Researcher: The target is a GIY-YIG domain-containing protein from Pseudomonadota: MGIERIYFVYLLASRPFGTLYVGVTNDLIARSYDHRTGAIPGFTKKYGVHRLVWFEQHSSIETAMLREKRIKRWRREWKFNLIENTNRHWEDYYPRLLEAGWFAVRDSVGR

The starting nanobody, numbered sequentially along the chain, is: EVQLVESGGGVVQPGGSLRLSCVASRITISNYIMAWYRQTPGNQRDWLATILSLGTTKYADSVKGRFTVSRDNAKNTVYLQMNSLRPEDTALYYCRDVPNDYWGQGTLVTVSS

Folding the sequences together gives this model.
Amino acid sequence: MGIERIYFVYLLASRPFGTLYVGVTNDLIARSYDHRTGAIPGFTKKYGVHRLVWFEQHSSIETAMLREKRIKRWRREWKFNLIENTNRHWEDYYPRLLEAGWFAVRDSVGR
Amino acid sequence: EVQLVESGGGVVQPGGSLRLSCVASRITISNYIMAWYRQTPGNQRDWLATILSLGTTKYADSVKGRFTVSRDNAKNTVYLQMNSLRPEDTALYYCRDVPNDYWGQGTLVTVSS
């Protein structure tokens, strides 16, 4: 049990150049799972916005929330550039994160 | 395109130690999740350890307590310190830029008496 606090700002997409969603979480895999299974009511469930295409780690909730608010206001093309700078082909990161054992202790039932 | 180069492999006696390095080029690793895997002939790659951009780590049960992953963002490098090595640790060791699915070429570790 660490005392380290970890937060993520993340972008979901319905498809390449599709509908985008910006969020903040302290558990990227659990939050991504919830979006993908439709457990979170609202925008992402309504419009099928589930592909994890970008994320960024933060050590403070304050910096994460500020970053999220700023990205939300960006033009679509700026969000596209942000994604493509590290993820040129809009790959879905979720399956690869599972392969990296980060969440191996948390199975699909435990999220 | 990202290029990952592992080094530090070699031959070592049981109970010995090695430190592997993985140097990334054309990206700054401070924004990536990096992981170490190993592979023996005829088998799939086994996940060993993961390190996040801010230094948080996670380990497979088979190596917990013996292996330590670390990073030096100034050198764009990830390390795997392997202690108390056993013959069953003999394998080709790879680092991976996990989100982008880039792999290094591997560095061979042989643990034999």

Modeller: Every structure and binding outcome here is computed rather than measured.

Researcher: In the binder's CDR2, T50 hydrogen-bonds to the backbone of target A100, and L52 rests on target Q57 and W102. Would a T50N, L52I variant be preferred over the starting design?

Modeller: No, the starting design is predicted to bind far better. The variant has no reliable placement, so contacts cannot explain the loss or single out either replacement.

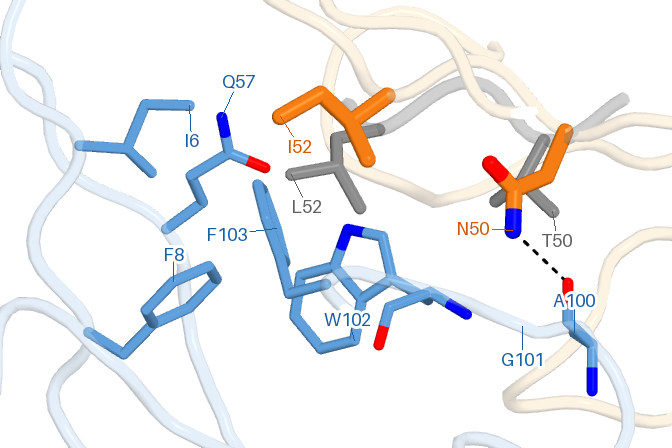
T50N and L52I near target Q57, A100 and W102, with old side chains gray, new ones orange and target residues blue. Throughout, dashed lines are the polar contacts of just the one model drawn; the text goes by what most predictions agree on, which may be fewer bonds.

Researcher: I33, in CDR1, lies against target F55. What does I33Y do to the strength of the complex?

Modeller: It is predicted to weaken it. No convincing binding arrangement emerges; perhaps tyrosine is too bulky or polar for this hydrophobic spot.

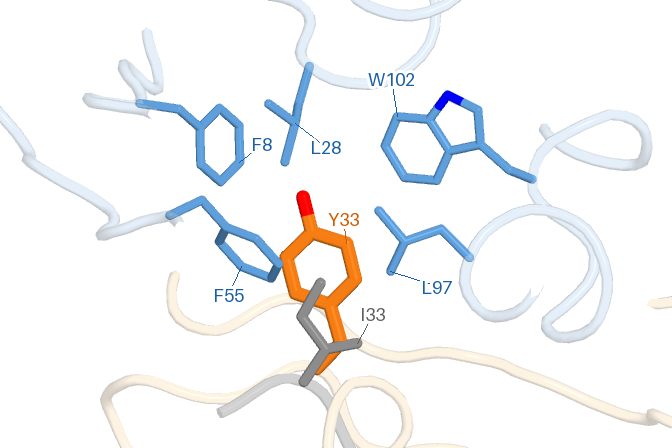
I33Y with target F55, L97 and W102.

Researcher: In CDR3, binder R96 forms a salt bridge with target E99, near the target's own R96. Binder P99 touches target Y93 and makes a backbone hydrogen bond to target R96. Does binding get worse or better with R96E and P99I?

Modeller: Far worse, by prediction, with no dependable pose. Glutamate could repel target E99, though the isoleucine may also contribute.

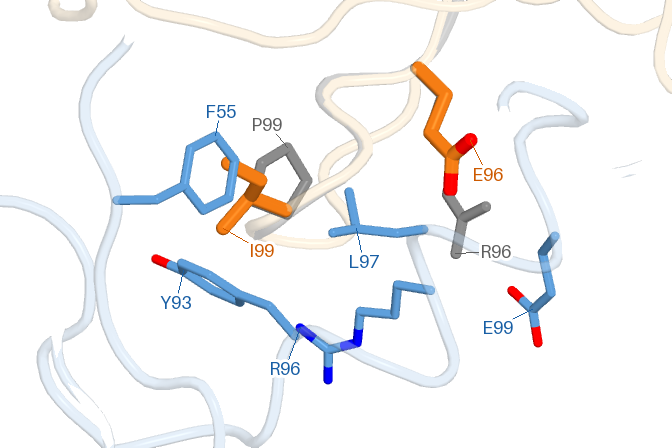
R96E and P99I laid onto the earlier pose, beside target Y93, R96 and E99.

Researcher: Explain whether P99L alone, replacing that proline against target Y93, gains or loses affinity.

Modeller: It gains predicted affinity and becomes the running best. Leucine keeps the proline's contacts and also reaches target F55, plausibly covering more of this aromatic patch. Framework residues Y37 and W47 add packing, although binder L54 loses its backbone bond to target Q57.

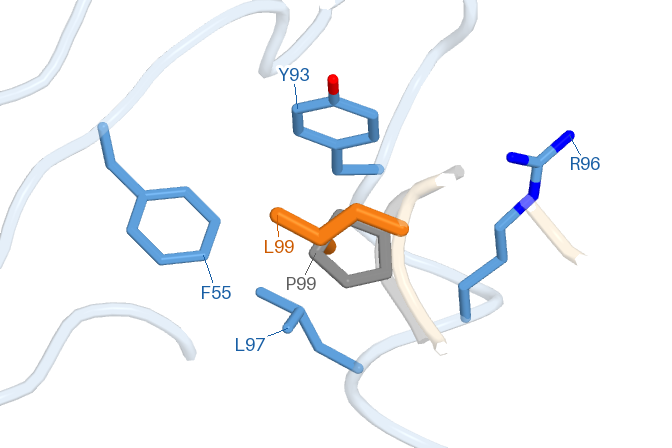
P99L among target F55, Y93 and R96.

Researcher: CDR2's K58 leans on target W102, and binder R96 pairs with target E99. Would K58G with R96K be preferred over the running best?

Modeller: Yes, it is predicted to bind better, and both replacements carry forward. Yet G58 only grazes target A104 and V105, and K96 hardly reaches target E99. Binder W47 now meets target A104, while T50 and L52 meet target V105. Removing the long side chain at 58 may let that helix settle closer, but neither replacement is isolated.

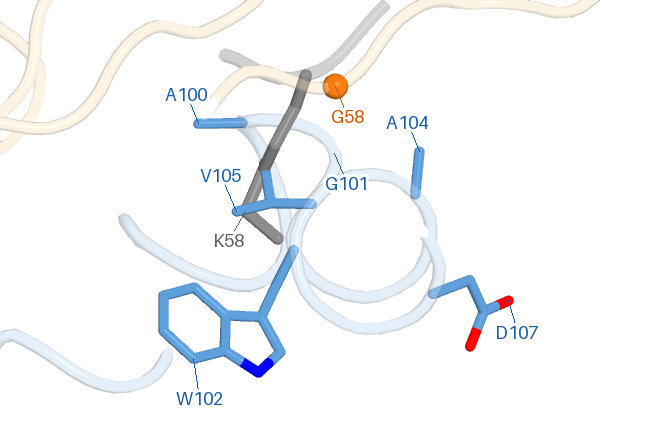
K58G beside target W102, A104 and V105.

Researcher: Binder T50 now touches target V105 as well as A100, and CDR3's V98 sits on target R96 and A100. What do T50S and V98I do to the complex?

Modeller: They weaken it in the prediction. Isoleucine keeps valine's contacts; serine keeps the hydrogen bond but loses target V105. Threonine's methyl group may therefore matter, though the isoleucine could share responsibility.

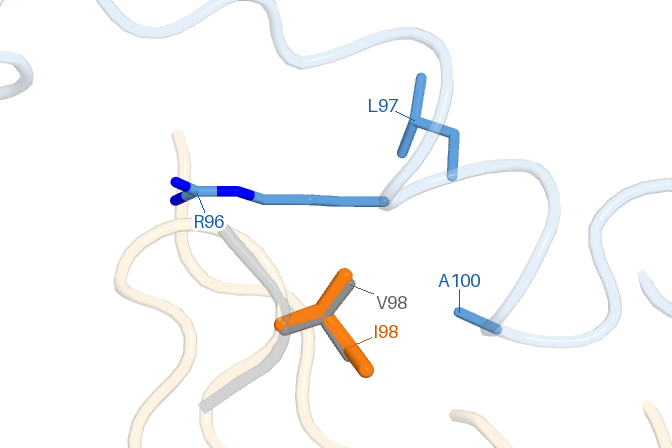
V98I against target R96, L97 and A100.

Researcher: CDR2's T56 contacts target I6 and V109 and hydrogen-bonds to Q57, while binder G58 skims target A104 and V105. Is binding worse or better with T56D and G58R?

Modeller: Worse, the prediction suggests. D56 retains target I6 and Q57, both new residues touch target W102, and the pose shifts. Binder W47, T50 and L52 lose their hold on target A104 and V105, consistent with a long side chain at 58 keeping that helix away.

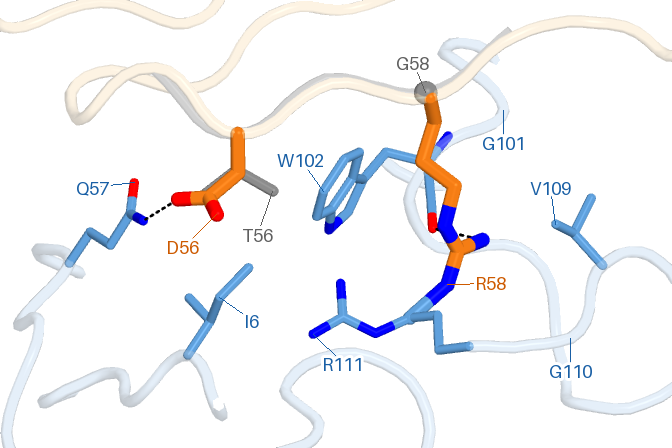
T56D and G58R near target I6, Q57, W102 and V109.

Researcher: Take T50Y with V98Q, replacing the threonine on target A100 and V105 and the valine on target R96 and A100. Is affinity gained or lost?

Modeller: Predicted affinity falls sharply. Y50 packs against and hydrogen-bonds to target W102, and Q98 bonds to the backbone of target R96. However, position 50's bond to target A100 disappears, along with contacts to target A104, V105 and S108. The large ring may wedge the surfaces apart.

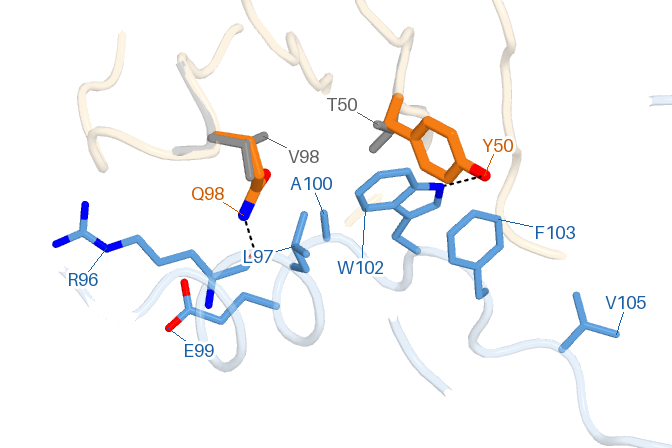
T50Y and V98Q with target R96, A100, W102 and V105.

Researcher: CDR2's L54 covers target Q57 and H58, and CDR3's D101 lies against target R96. Would L54H with D101Y be preferred?

Modeller: No, the running best is expected to bind better. H54 keeps only target Q57. Y101 stays on target R96 and hydrogen-bonds to E99, but binder V98 loses target R96. The lost packing, or losing a negative charge beside that arginine, may outweigh the new bond.

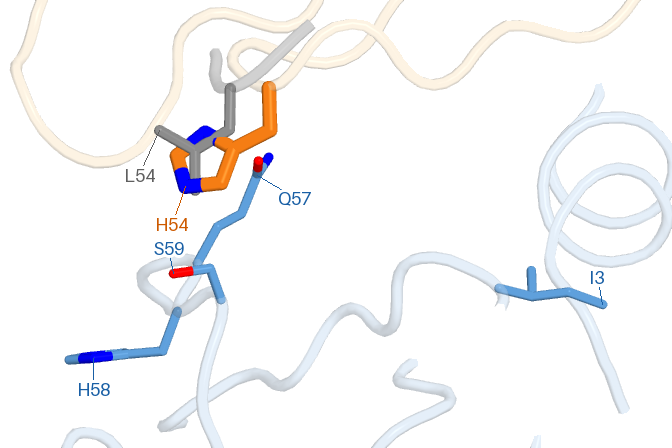
L54H next to target Q57, H58 and S59.

Researcher: What do T50E and L54K do to the complex, placing charges where threonine meets target A100 and V105 and leucine meets target Q57 and H58?

Modeller: They weaken it greatly in the model, leaving no trustworthy pose. Burying glutamate against a backbone carbonyl would be costly, but the lysine's share is unknown.

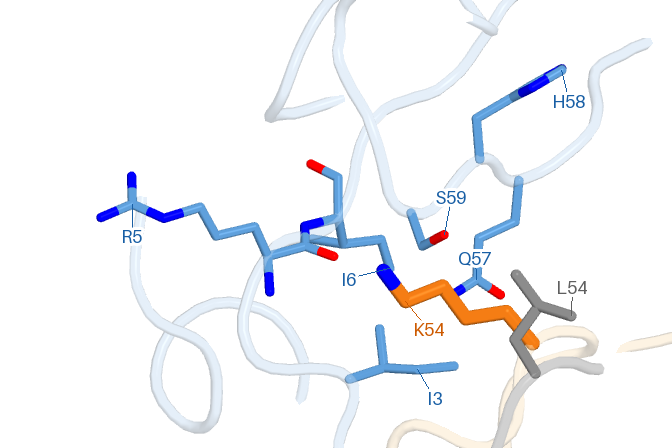
L54K laid onto the earlier pose, near target Q57, H58 and S59.

Researcher: Binder I33 still rests on target F55. On the present running best, does I33Y make binding worse or better?

Modeller: Worse, according to the prediction. Tyrosine does contact target F55, but binder D101 loses target R96. Both backgrounds thus favor isoleucine, possibly because the larger ring disturbs the fit nearby.

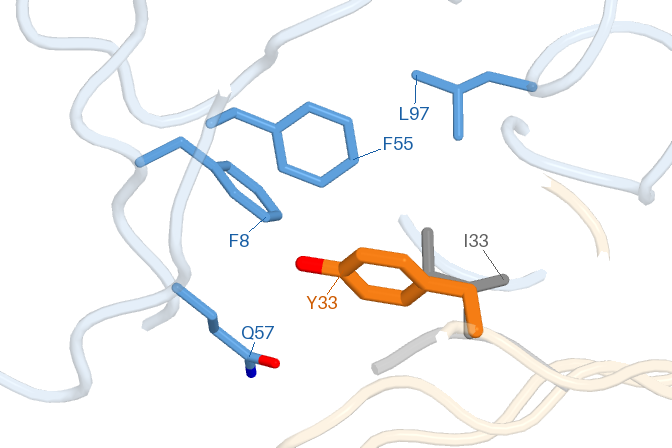
I33Y with target F55, Q57 and L97.

Researcher: Binder K96 scarcely touches target E99, while L99 contacts target F55, Y93 and L97 and bonds through its backbone to target R96. Explain whether K96R with L99N gains or loses affinity.

Modeller: It gains computed affinity and is the new running best. Arginine restores the salt bridge to target E99 and packs on target R96. N99 keeps target F55 and has backbone hydrogen bonds involving target Y93 and R96. Binder Y32 also reaches target T86, L52 reaches I6, and S53 adds a backbone bond to Q57. Better polar pairing may compensate for leucine's lost packing, though the credit cannot be divided.

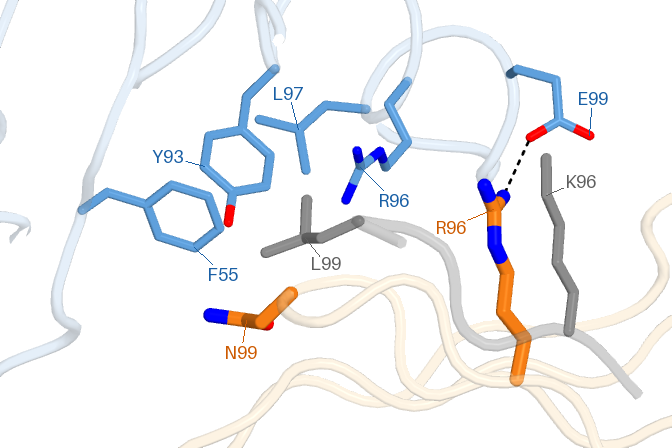
K96R and L99N among target F55, Y93, R96 and E99.

Researcher: Binder L54 now lies on target Q57 and S59, and N99 engages target F55, Y93 and R96. Would L54H with N99I be preferred?

Modeller: No, the running best is predicted to bind far better. H54 hydrogen-bonds to target Q57 but leaves S59, and I99 touches target Y93 without the backbone bond to it. Binder Y32 and L52 also lose contacts. Leucine was favorable at 99, so hydrophobicity alone is an unlikely cause; isoleucine's branching near the backbone, or the histidine, could be responsible.

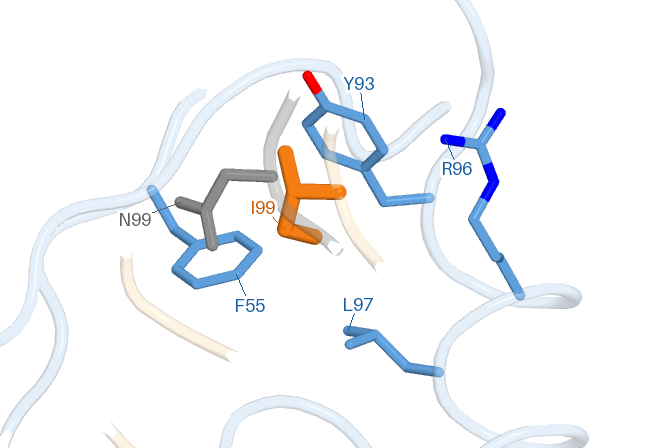
N99I beside target F55, Y93 and R96.

Researcher: In CDR2, G58 brushes target A104 and V105, and Y59 brushes A104. What do G58S and Y59K do to the complex?

Modeller: They are predicted to weaken it greatly. S58 bonds to the backbone of target G101 and touches F103, while K59 finds no lasting partner. Binder I33 and L52 pick up target W102, but W47 loses A104 and T50 loses V105. Even a small side chain at 58 may displace the helix, although K59 clouds that reading.

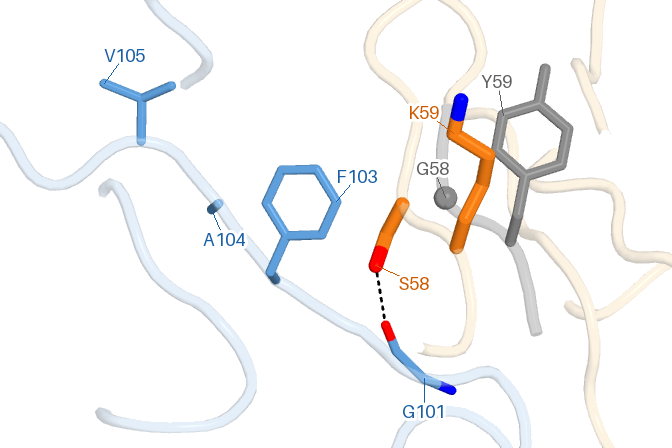
G58S and Y59K near target G101, F103, A104 and V105.

Researcher: In CDR1, Y32 contacts target T86 and I33 contacts target F55. Is binding worse or better with Y32T and I33N?

Modeller: Much worse, as modelled, with no credible placement. A shorter residue at 32 and a polar one at 33 might give up both contacts.

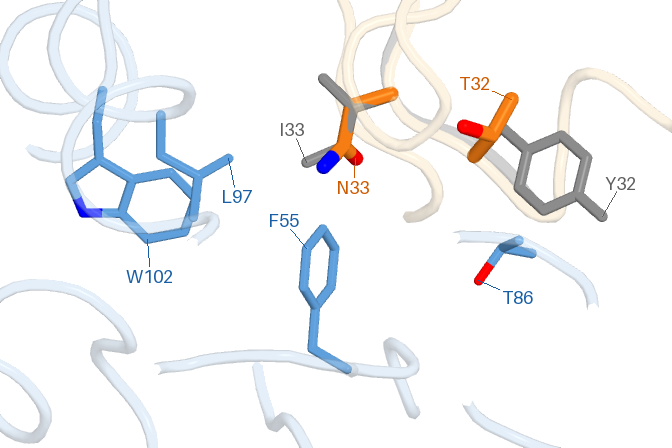
Y32T and I33N laid onto the earlier pose, near target F55 and T86.

Researcher: Binder T50 holds target A100 and V105, and CDR3's N100 touches target T86. Does T50Q with N100A gain or lose affinity?

Modeller: It loses a great deal of predicted affinity, and its pose is uncertain. Glutamine may be too long for the site, and alanine too short to reach target T86.

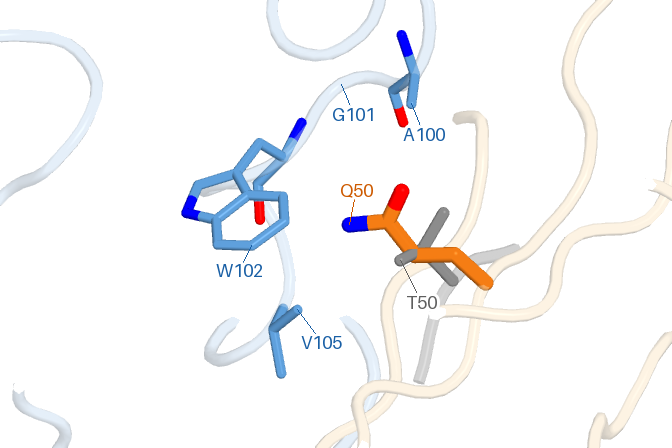
T50Q beside target A100, W102 and V105.

Researcher: Which design is best overall?

Modeller: The K96R, L99N variant, which differs from the start only by K58G and P99N. It has a confidently modelled interface and far better predicted binding: EVQLVESGGGVVQPGGSLRLSCVASRITISNYIMAWYRQTPGNQRDWLATILSLGTTGYADSVKGRFTVSRDNAKNTVYLQMNSLRPEDTALYYCRDVNNDYWGQGTLVTVSS

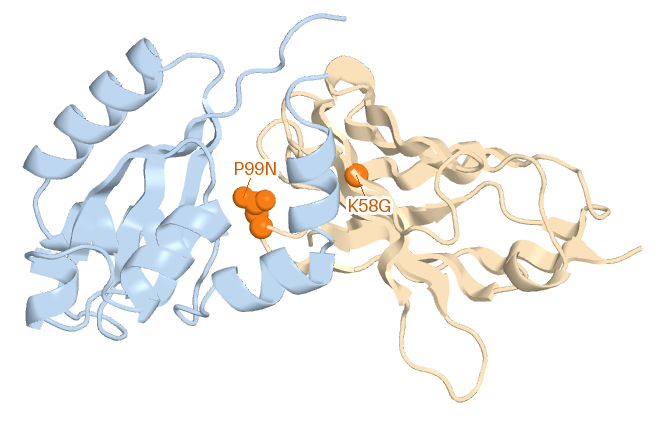
The final complex, target pale blue and binder pale orange, with side chains that differ from the start as orange spheres.

Researcher: What does this target want from a binder?

Modeller: The predictions favor a close fit against target A100 through V105, with tryptophan at binder 47, threonine at 50, leucine at 52 and glycine at 58. Binder S53 hydrogen-bonds to target Q57, with L54 packed alongside. Target F55 suits isoleucine at binder 33, while binder Y32 and N100 cover target T86. Along the helix from target Y93 to A100, the favored combination is arginine at binder 96 for the salt bridge to E99, valine at 98 for packing, asparagine at 99 for backbone bonding, and aspartate at 101 beside target R96.

The predictions disfavor tyrosine at binder 33. More tentatively, since these replacements come in pairs, they argue against changing T50 or L54, adding a side chain at 58, or placing an acid at 96 or isoleucine at 99. A new hydrogen bond seems a poor trade when the surrounding packing is lost.